# Nanobody mutations against a group 1 truncated hemoglobin

The target was the group 1 truncated hemoglobin from an Oxalobacteraceae bacterium.

Target sequence: MPSAIEQTIFDQYGGIPVVTEIVRDFYKRVMRRPNLRRYFLNVDVDHLIQHQIAFVSIAMGRMPHHYVGRNMRAAHQGRGITGASFNLMLELLSDTLNAHGFAENDVLQVLANVSTYKSQIVER

Starting nanobody, numbered sequentially along the chain: DVQLVESGGGSVQAGGSLRLSCAASGRDLFGLTIAWFRQAPGKEREFVVAIRIMDGSTSYADSVKGRFTISVDNAKDTVYLQMNSLKPEDTAVYYCAAEDLLLPGGPKYQYWGLGTQVTVSS

Structure prediction before any mutation:
Amino acid sequence: MPSAIEQTIFDQYGGIPVVTEIVRDFYKRVMRRPNLRRYFLNVDVDHLIQHQIAFVSIAMGRMPHHYVGRNMRAAHQGRGITGASFNLMLELLSDTLNAHGFAENDVLQVLANVSTYKSQIVER
Amino acid sequence: DVQLVESGGGSVQAGGSLRLSCAASGRDLFGLTIAWFRQAPGKEREFVVAIRIMDGSTSYADSVKGRFTISVDNAKDTVYLQMNSLKPEDTAVYYCAAEDLLLPGGPKYQYWGLGTQVTVSS
Repeated sequence: MPSAIEQTIFDQYGGIPVVTEIVRDFYKRVMRRPNLRRYFLNVDVDHLIQHQIAFVSIAMGRMPHHYVGRNMRAAHQGRGITGASFNLMLELLSDTLNAHGFAENDVLQVLANVSTYKSQIVER
Repeated sequence: DVQLVESGGGSVQAGGSLRLSCAASGRDLFGLTIAWFRQAPGKEREFVVAIRIMDGSTSYADSVKGRFTISVDNAKDTVYLQMNSLKPEDTAVYYCAAEDLLLPGGPKYQYWGLGTQVTVSS
């Protein structure tokens, strides 16, 4: 079906250029928190940013969530991400979206979409 | 899983052109980087070109810049490699490969096609 009838949050806010700015800002906020930064030590920063842009785009409705589920668990297995760290990352994402002018309902929808992956990301 | 099928290979005289296709199935191309590699007999597989689907950015090996152009048709989930001004040195099996940006770890390119032969005669 033509996508012109149904517009995602991704399309409404300007697509990849906007998501890129959000992800750069989000990355800066995350790296200022030592207990979050430790999850990203020794990673290729360019690849990390591209993964985050793709993931946030999906959370904003760019493609169906079922393509992501299996890959999400595999991508985070072994990192030891806790529920508290996951919730802090959600808070920082919310702050970032608000700072970039997203409407409250759209912020809540993006956070809800990201939250569907909590059980696949959190290990304890 | 992503499945990749190459087509469009064949034989051509030096100076000629060919267009390779890489059809992807199993999912939307978004979140993938699609690349072409080639391997001549007795040589290591070498990078030719890649395109990151989500923003369209491309990277070309120096040996093919100005002669090869990569493009994508998102409606058909197909990536094209237009090869112009072909040289005998371009003779190789050409492989389509994909990196899933949402699946870190392991080899950078997780998915590979079976390849298509390109033969350039002088």

Effects on binding were assessed from computed models of the complex, so neither structures nor outcomes were measured.

## Leucine 101 to aspartate

Binding was computed to be far weaker with leucine 101 to aspartate. This CDR3 leucine had rested against the target's Gln50, whereas the mutant could not be placed reliably. Burying a charge there was probably costly, and the starting design remained the parent sequence.

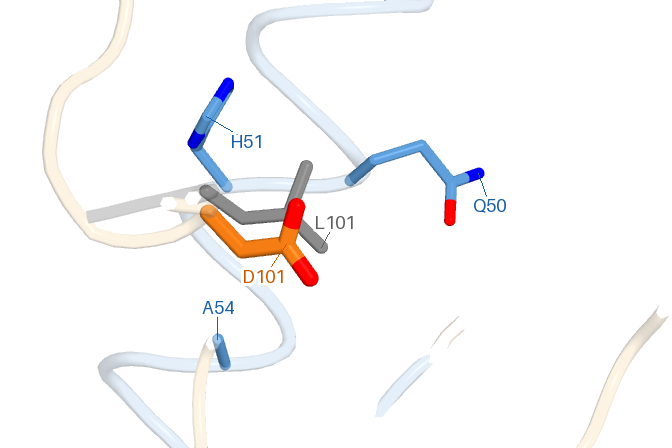
Leucine 101 to aspartate, with the old side chain gray, the new one orange, and target residues Gln50, His51 and Ala54 blue. The close-ups each come from a single predicted structure, whose polar contacts are dashed; some don't hold up in repeat predictions, and the text doesn't count them.

## Methionine 54 to tyrosine and proline 104 to tryptophan

In this double mutant, predicted recognition of the target was better. In CDR2, Tyr54 kept methionine's contacts with target Ile16 and Ile53 but gave up Gln50 and Ala54. In CDR3, Trp104 retained target His51 and Ala75, reached Leu48 and made a backbone hydrogen bond to Asn71. The binder's Leu101 also settled against target His51. The aromatic rings may have covered nonpolar surface more fully, though neither could be credited alone. Both were carried forward.

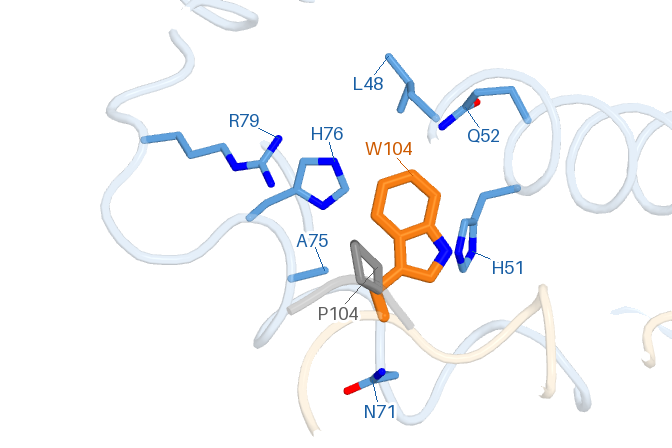
Proline 104 to tryptophan, with target Leu48, His51, Asn71 and Ala75.

## Leucine 101 to aspartate, alongside Tyr54 and Trp104

Benchmarked against the new parent sequence, leucine 101 to aspartate ranked far lower for predicted binding. Leucine had lain against target His51 and hydrogen-bonded to it through the backbone. Aspartate again left no dependable model, suggesting that the position disfavored it in either background.

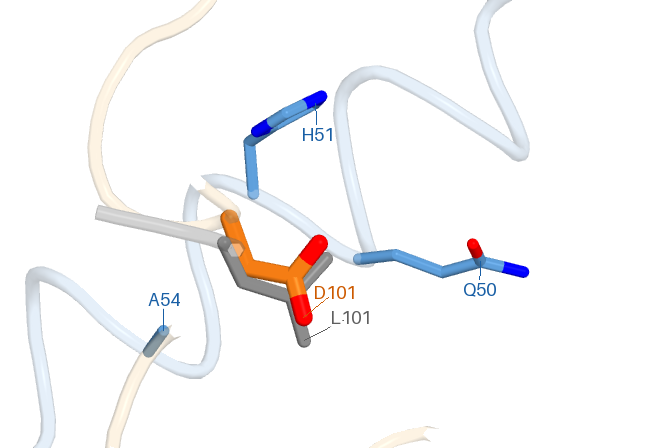
Leucine 101 to aspartate beside target Gln50, His51 and Ala54.

## Arginine 52 to glutamate and tyrosine 54 to glutamine

These CDR2 mutations were together predicted to be strongly affinity-reducing. Arg52 had touched and hydrogen-bonded to target Gln50, while Tyr54 had covered target Ile16 and Ile53. The mutant found no convincing bound position, which could have reflected the charge reversal, the loss of the ring, or both.

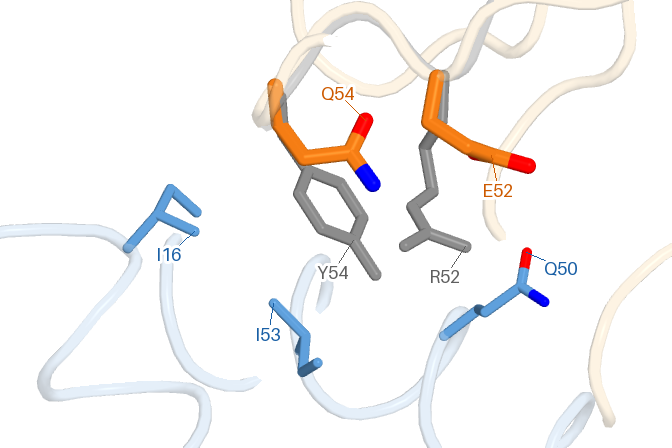
Arginine 52 to glutamate and tyrosine 54 to glutamine, overlaid on the parent's pose, with target Ile16, Gln50 and Ile53.

## Leucine 102 to glutamate and tryptophan 104 to leucine

Set against the parent sequence, this mutant was expected to bind far more weakly. In CDR3, Leu102 had contacted target Ala54 and Ile58, and Trp104 had met target Leu48, His51 and Ala75. The mutant's placement was uncertain. A carboxylate probably suited the nonpolar patch poorly, and leucine offered less surface than tryptophan.

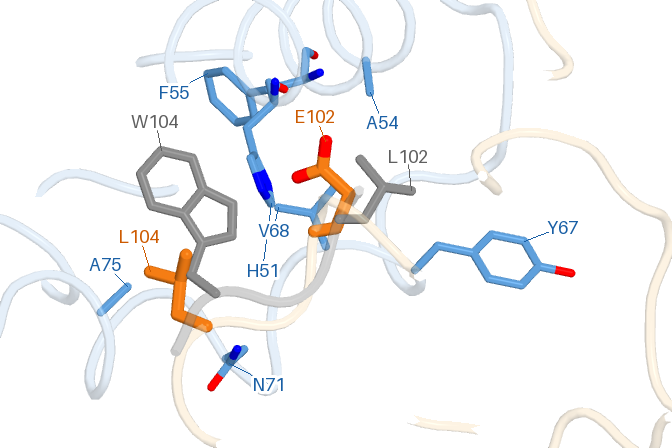
Leucine 102 to glutamate and tryptophan 104 to leucine, overlaid on the parent's pose, with target His51, Ala54, Phe55 and Ala75.

## Glycine 31 to leucine and lysine 108 to arginine

Tighter binding was computed for glycine 31 to leucine with lysine 108 to arginine. Neither original residue had touched the target consistently. Leu31 in CDR1 now met the target's hydrophobic Ile58, Met63 and Tyr67, and Arg108 in CDR3 lay against target His47 and hydrogen-bonded to it. The binder's Trp104 gained target Val43 and His47, although its Asp28 lost a salt bridge to target Arg62. Engaging previously idle positions plausibly outweighed that loss, and both mutations joined the parent sequence.

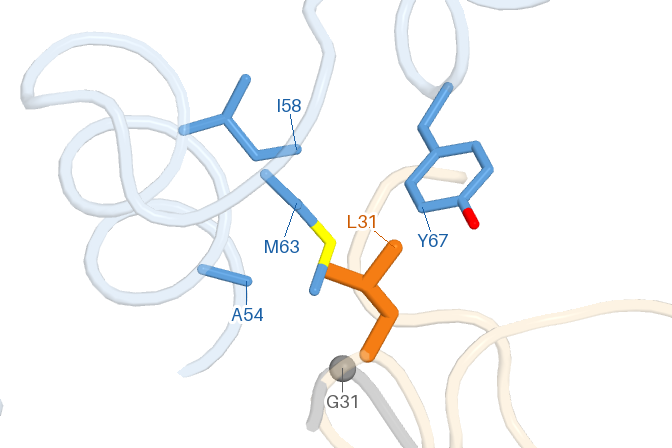
Glycine 31 to leucine, with target Ala54, Ile58, Met63 and Tyr67.

## Tyrosine 54 to methionine and tryptophan 104 to proline

With these reversions, modelled recognition of the target was far poorer. Met54 touched target Ile16, Gln50, Ile53 and Ala54 but lacked tyrosine's hydrogen bond to the Gln50 backbone. Pro104 reached only target Ala75, where tryptophan had spanned Val43, His47, Leu48 and His51. The binder's Glu99 also lost its hydrogen bond to target His47, and its Leu102 left target Ala54 and Ile58, suggesting a wider loosening of CDR3.

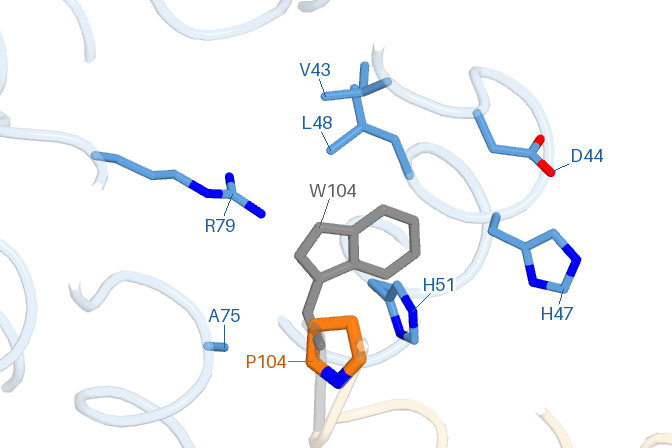
Tryptophan 104 to proline, with target Val43, His47, Leu48, His51 and Ala75.

## Tyrosine 54 to glutamine and glutamate 99 to isoleucine

Compared with the parent sequence, this mutant ranked far lower for predicted binding and gave no trustworthy complex. Glu99 in CDR3 had hydrogen-bonded to target His47 and His51, which an isoleucine side chain cannot do. Glutamine meanwhile removed the ring covering target Ile16 and Ile53. Either loss could have been responsible.

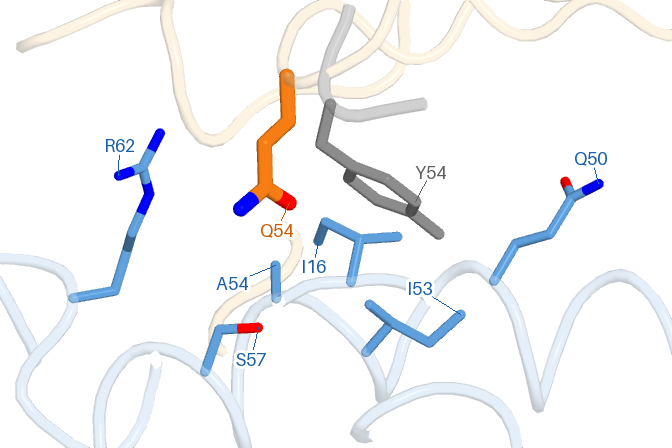
Tyrosine 54 to glutamine, with target Ile16, Gln50 and Ile53.

## Leucine 102 to lysine and leucine 103 to glutamine

The prediction marked this CDR3 pair as affinity-reducing. Lys102 kept target Ile58 and Tyr67 and added Met63 and a backbone hydrogen bond with Gly69, but lost Ala54, Phe55 and Val68. Gln103 preserved the backbone bond to target His51 without leucine's contact with Asn71. The binder's Leu31 lost target Tyr67, while its Asp28 regained the salt bridge. The added polar contacts apparently did not replace the hydrophobic fit.

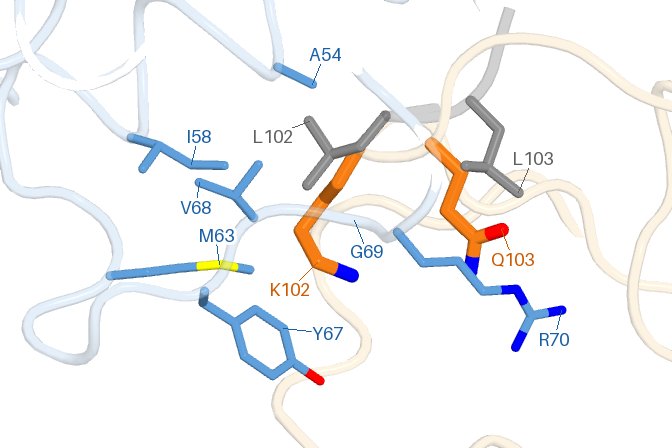
Leucine 102 to lysine and leucine 103 to glutamine, with target Ala54, Ile58, Met63, Tyr67 and Gly69.

## Tyrosine 54 to methionine and arginine 108 to lysine

Relative to the parent sequence, this mutant was predicted to bind far more weakly. Met54 again added contact with target Gln50 and Ala54 but lost the hydrogen bond to the Gln50 backbone. Lys108 did not keep arginine's hold on target His47, suggesting that this contact depended on the flat guanidinium group more than on positive charge.

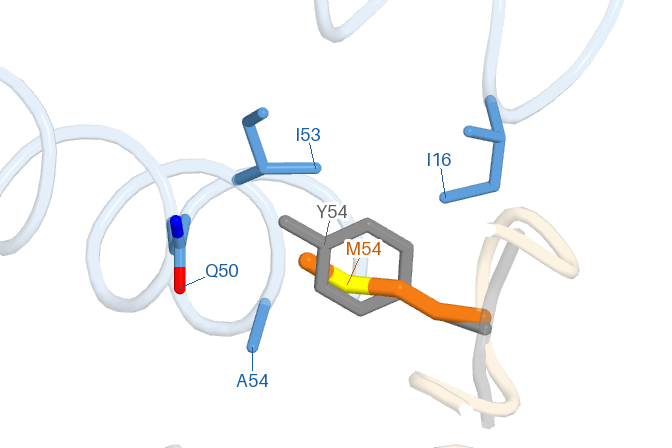
Tyrosine 54 to methionine, with target Ile16, Gln50, Ile53 and Ala54.

## Arginine 52 to leucine and leucine 101 to asparagine

Much weaker binding was computed for arginine 52 to leucine with leucine 101 to asparagine. Arg52 had hydrogen-bonded to target Gln50, and Leu101 had leaned on target His51. No reliable arrangement emerged for the mutant. A polar residue at 101 recalled the aspartate mutants, but this comparison alone could not separate the two mutations.

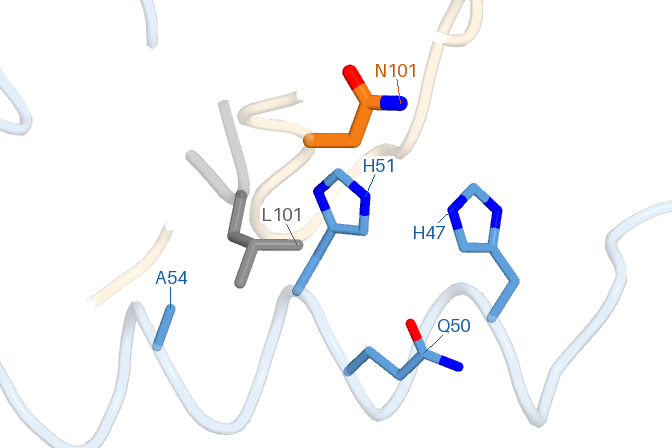
Leucine 101 to asparagine, overlaid on the parent's pose, with target His47, Gln50, His51 and Ala54.

## Tyrosine 54 to arginine and leucine 103 to phenylalanine

In this mutant, predicted recognition was far poorer, and its position on the target was unresolved. Tyr54 had covered target Ile16 and Ile53, and Leu103 had touched target Asn71 while its backbone bonded to His51. A charge beside the isoleucines was a plausible cause, though extra bulk at 103 may have contributed.

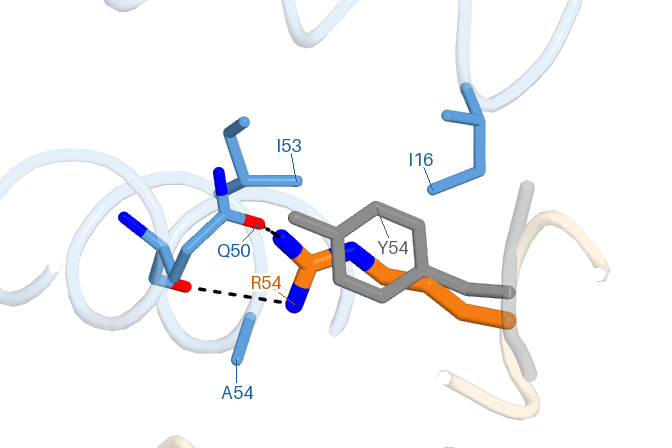
Tyrosine 54 to arginine, with target Ile16, Gln50, Ile53 and Ala54.

## Leucine 31 to glycine and arginine 108 to valine

Benchmarked against the parent sequence, this mutant ranked lower for modelled binding. Gly31 only grazed target Ala54, giving up Ile58, Met63 and Tyr67, and Val108 lost target His47. The binder's Trp104 also slipped from target Val43 and His47. Recovering the Asp28 salt bridge and bringing the binder's Phe30 against target Ile58 apparently did not compensate.

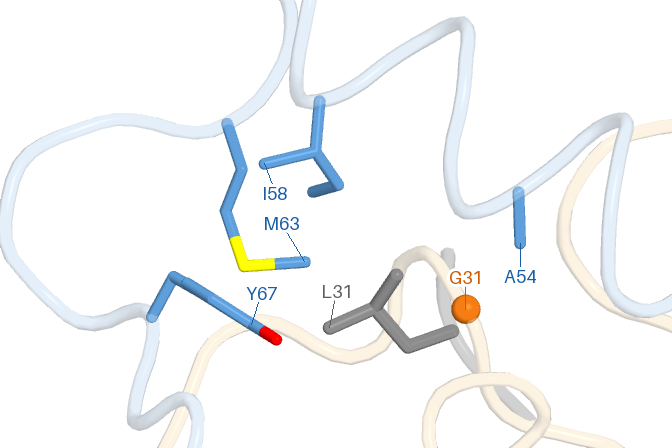
Leucine 31 to glycine, with target Ala54, Ile58, Met63 and Tyr67.

## Leucine 103 to isoleucine and tryptophan 104 to phenylalanine

This pair was predicted to be roughly affinity-neutral. Ile103 kept the backbone hydrogen bond to target His51 and the contact with Asn71. Like tryptophan, Phe104 covered target Val43, His47, Leu48 and His51, so a smaller aromatic ring seemed sufficient. The parent sequence was retained.

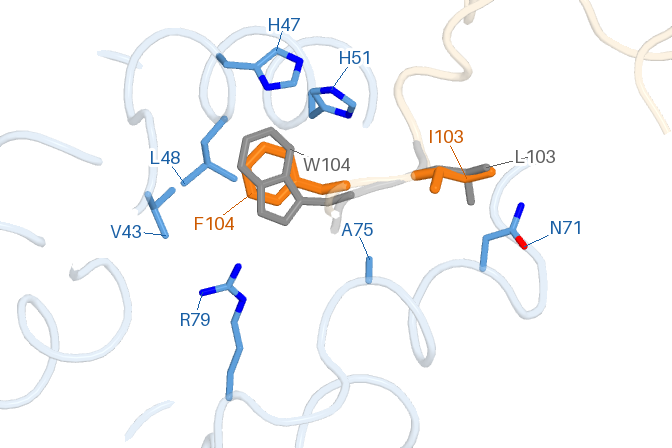
Leucine 103 to isoleucine and tryptophan 104 to phenylalanine, with target Val43, His47, Leu48, His51 and Asn71.

## Leucine 101 to alanine and tryptophan 104 to serine

This mutant was expected to bind more weakly than the parent sequence. Ala101 touched target Gln50 instead of engaging His51, and Ser104 retained only target His47. The binder's Glu99 lost its hydrogen bond to His47, though its Leu102 gained target Asn71 and Ala75. The small side chains probably left too much surface uncovered.

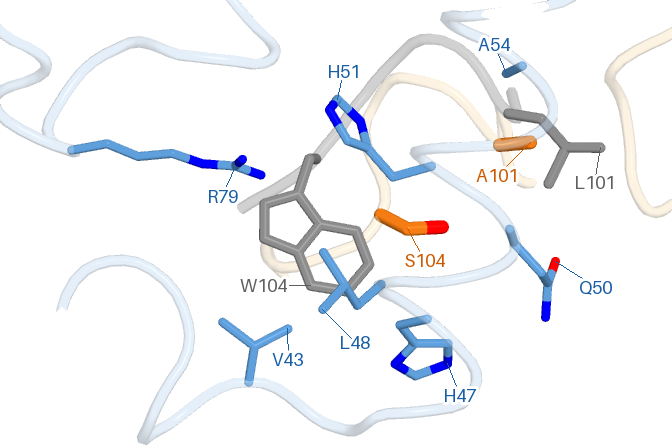
Leucine 101 to alanine and tryptophan 104 to serine, with target Val43, His47, Leu48, Gln50 and His51.

## Leucine 101 to proline and leucine 103 to tyrosine

Weaker binding was computed for this pair. Pro101 kept the backbone hydrogen bond to target His51 but shifted its packing to Gln50 and Ala54. Tyr103 exchanged its backbone bond to target His51 for a hydrogen bond to Asn71 and reached Ala74. Elsewhere, the binder's Leu31 lost target Tyr67, while other contacts appeared, including the Asp28 salt bridge. These mixed changes did not clearly explain the result.

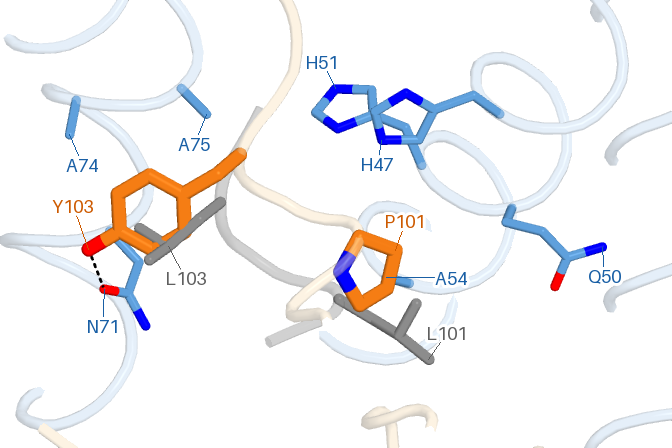
Leucine 101 to proline and leucine 103 to tyrosine, with target Gln50, His51, Ala54, Asn71 and Ala74.

## Arginine 52 to leucine

With arginine 52 to leucine alone, predicted recognition of the target was better. Leucine still rested against target Gln50, without arginine's hydrogen bond. The contacts did not explain the gain, though a neutral, less flexible side chain may have been easier to bury. The result pointed to asparagine 101 as the likely problem in the earlier pairing, and Leu52 was carried forward.

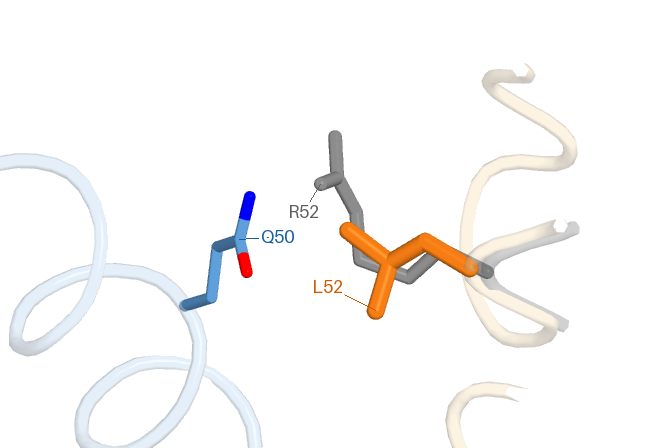
Arginine 52 to leucine beside target Gln50.

## The resulting design and what the predictions favored

The best design combined glycine 31 to leucine, arginine 52 to leucine, methionine 54 to tyrosine, proline 104 to tryptophan and lysine 108 to arginine. It ranked far above the start for predicted binding, and its interface was modelled with moderate confidence.

Final sequence: DVQLVESGGGSVQAGGSLRLSCAASGRDLFLLTIAWFRQAPGKEREFVVAILIYDGSTSYADSVKGRFTISVDNAKDTVYLQMNSLKPEDTAVYYCAAEDLLLWGGPRYQYWGLGTQVTVSS

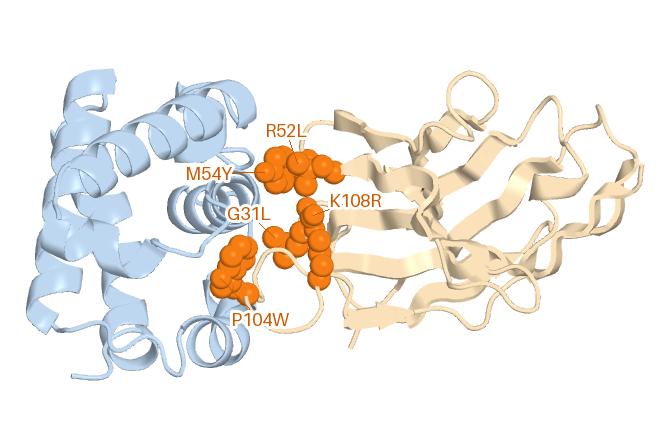
The whole final complex, with the target pale blue, the binder pale orange and side chains differing from the start as orange spheres.

The predictions favored broad hydrophobic coverage supported by hydrogen bonds to the target's His47 and His51. In CDR3, that meant an aromatic ring at 104 over target Val43, His47, Leu48 and His51, leucine at 101 against target His51, and leucine at 102 against target Ala54 and Ile58. The binder's Glu99, Arg108 and backbone at 101 and 103 supplied the hydrogen bonds, with leucine or isoleucine fitting at 103. In the other loops, Phe30 and Leu31 covered the patch around target Met63, Tyr54 covered target Ile16 and Ile53, and leucine outperformed arginine at 52.

The predictions disfavored aspartate at 101 most clearly. Paired mutations, which gave less certain evidence on single positions, also argued against charged residues at 102, small or nonaromatic residues at 104, and replacing the binder's Leu31, Tyr54, Glu99, Leu101 or Arg108. The salt bridge from binder Asp28 to target Arg62 appeared dispensable, and not worth keeping at the expense of nonpolar packing.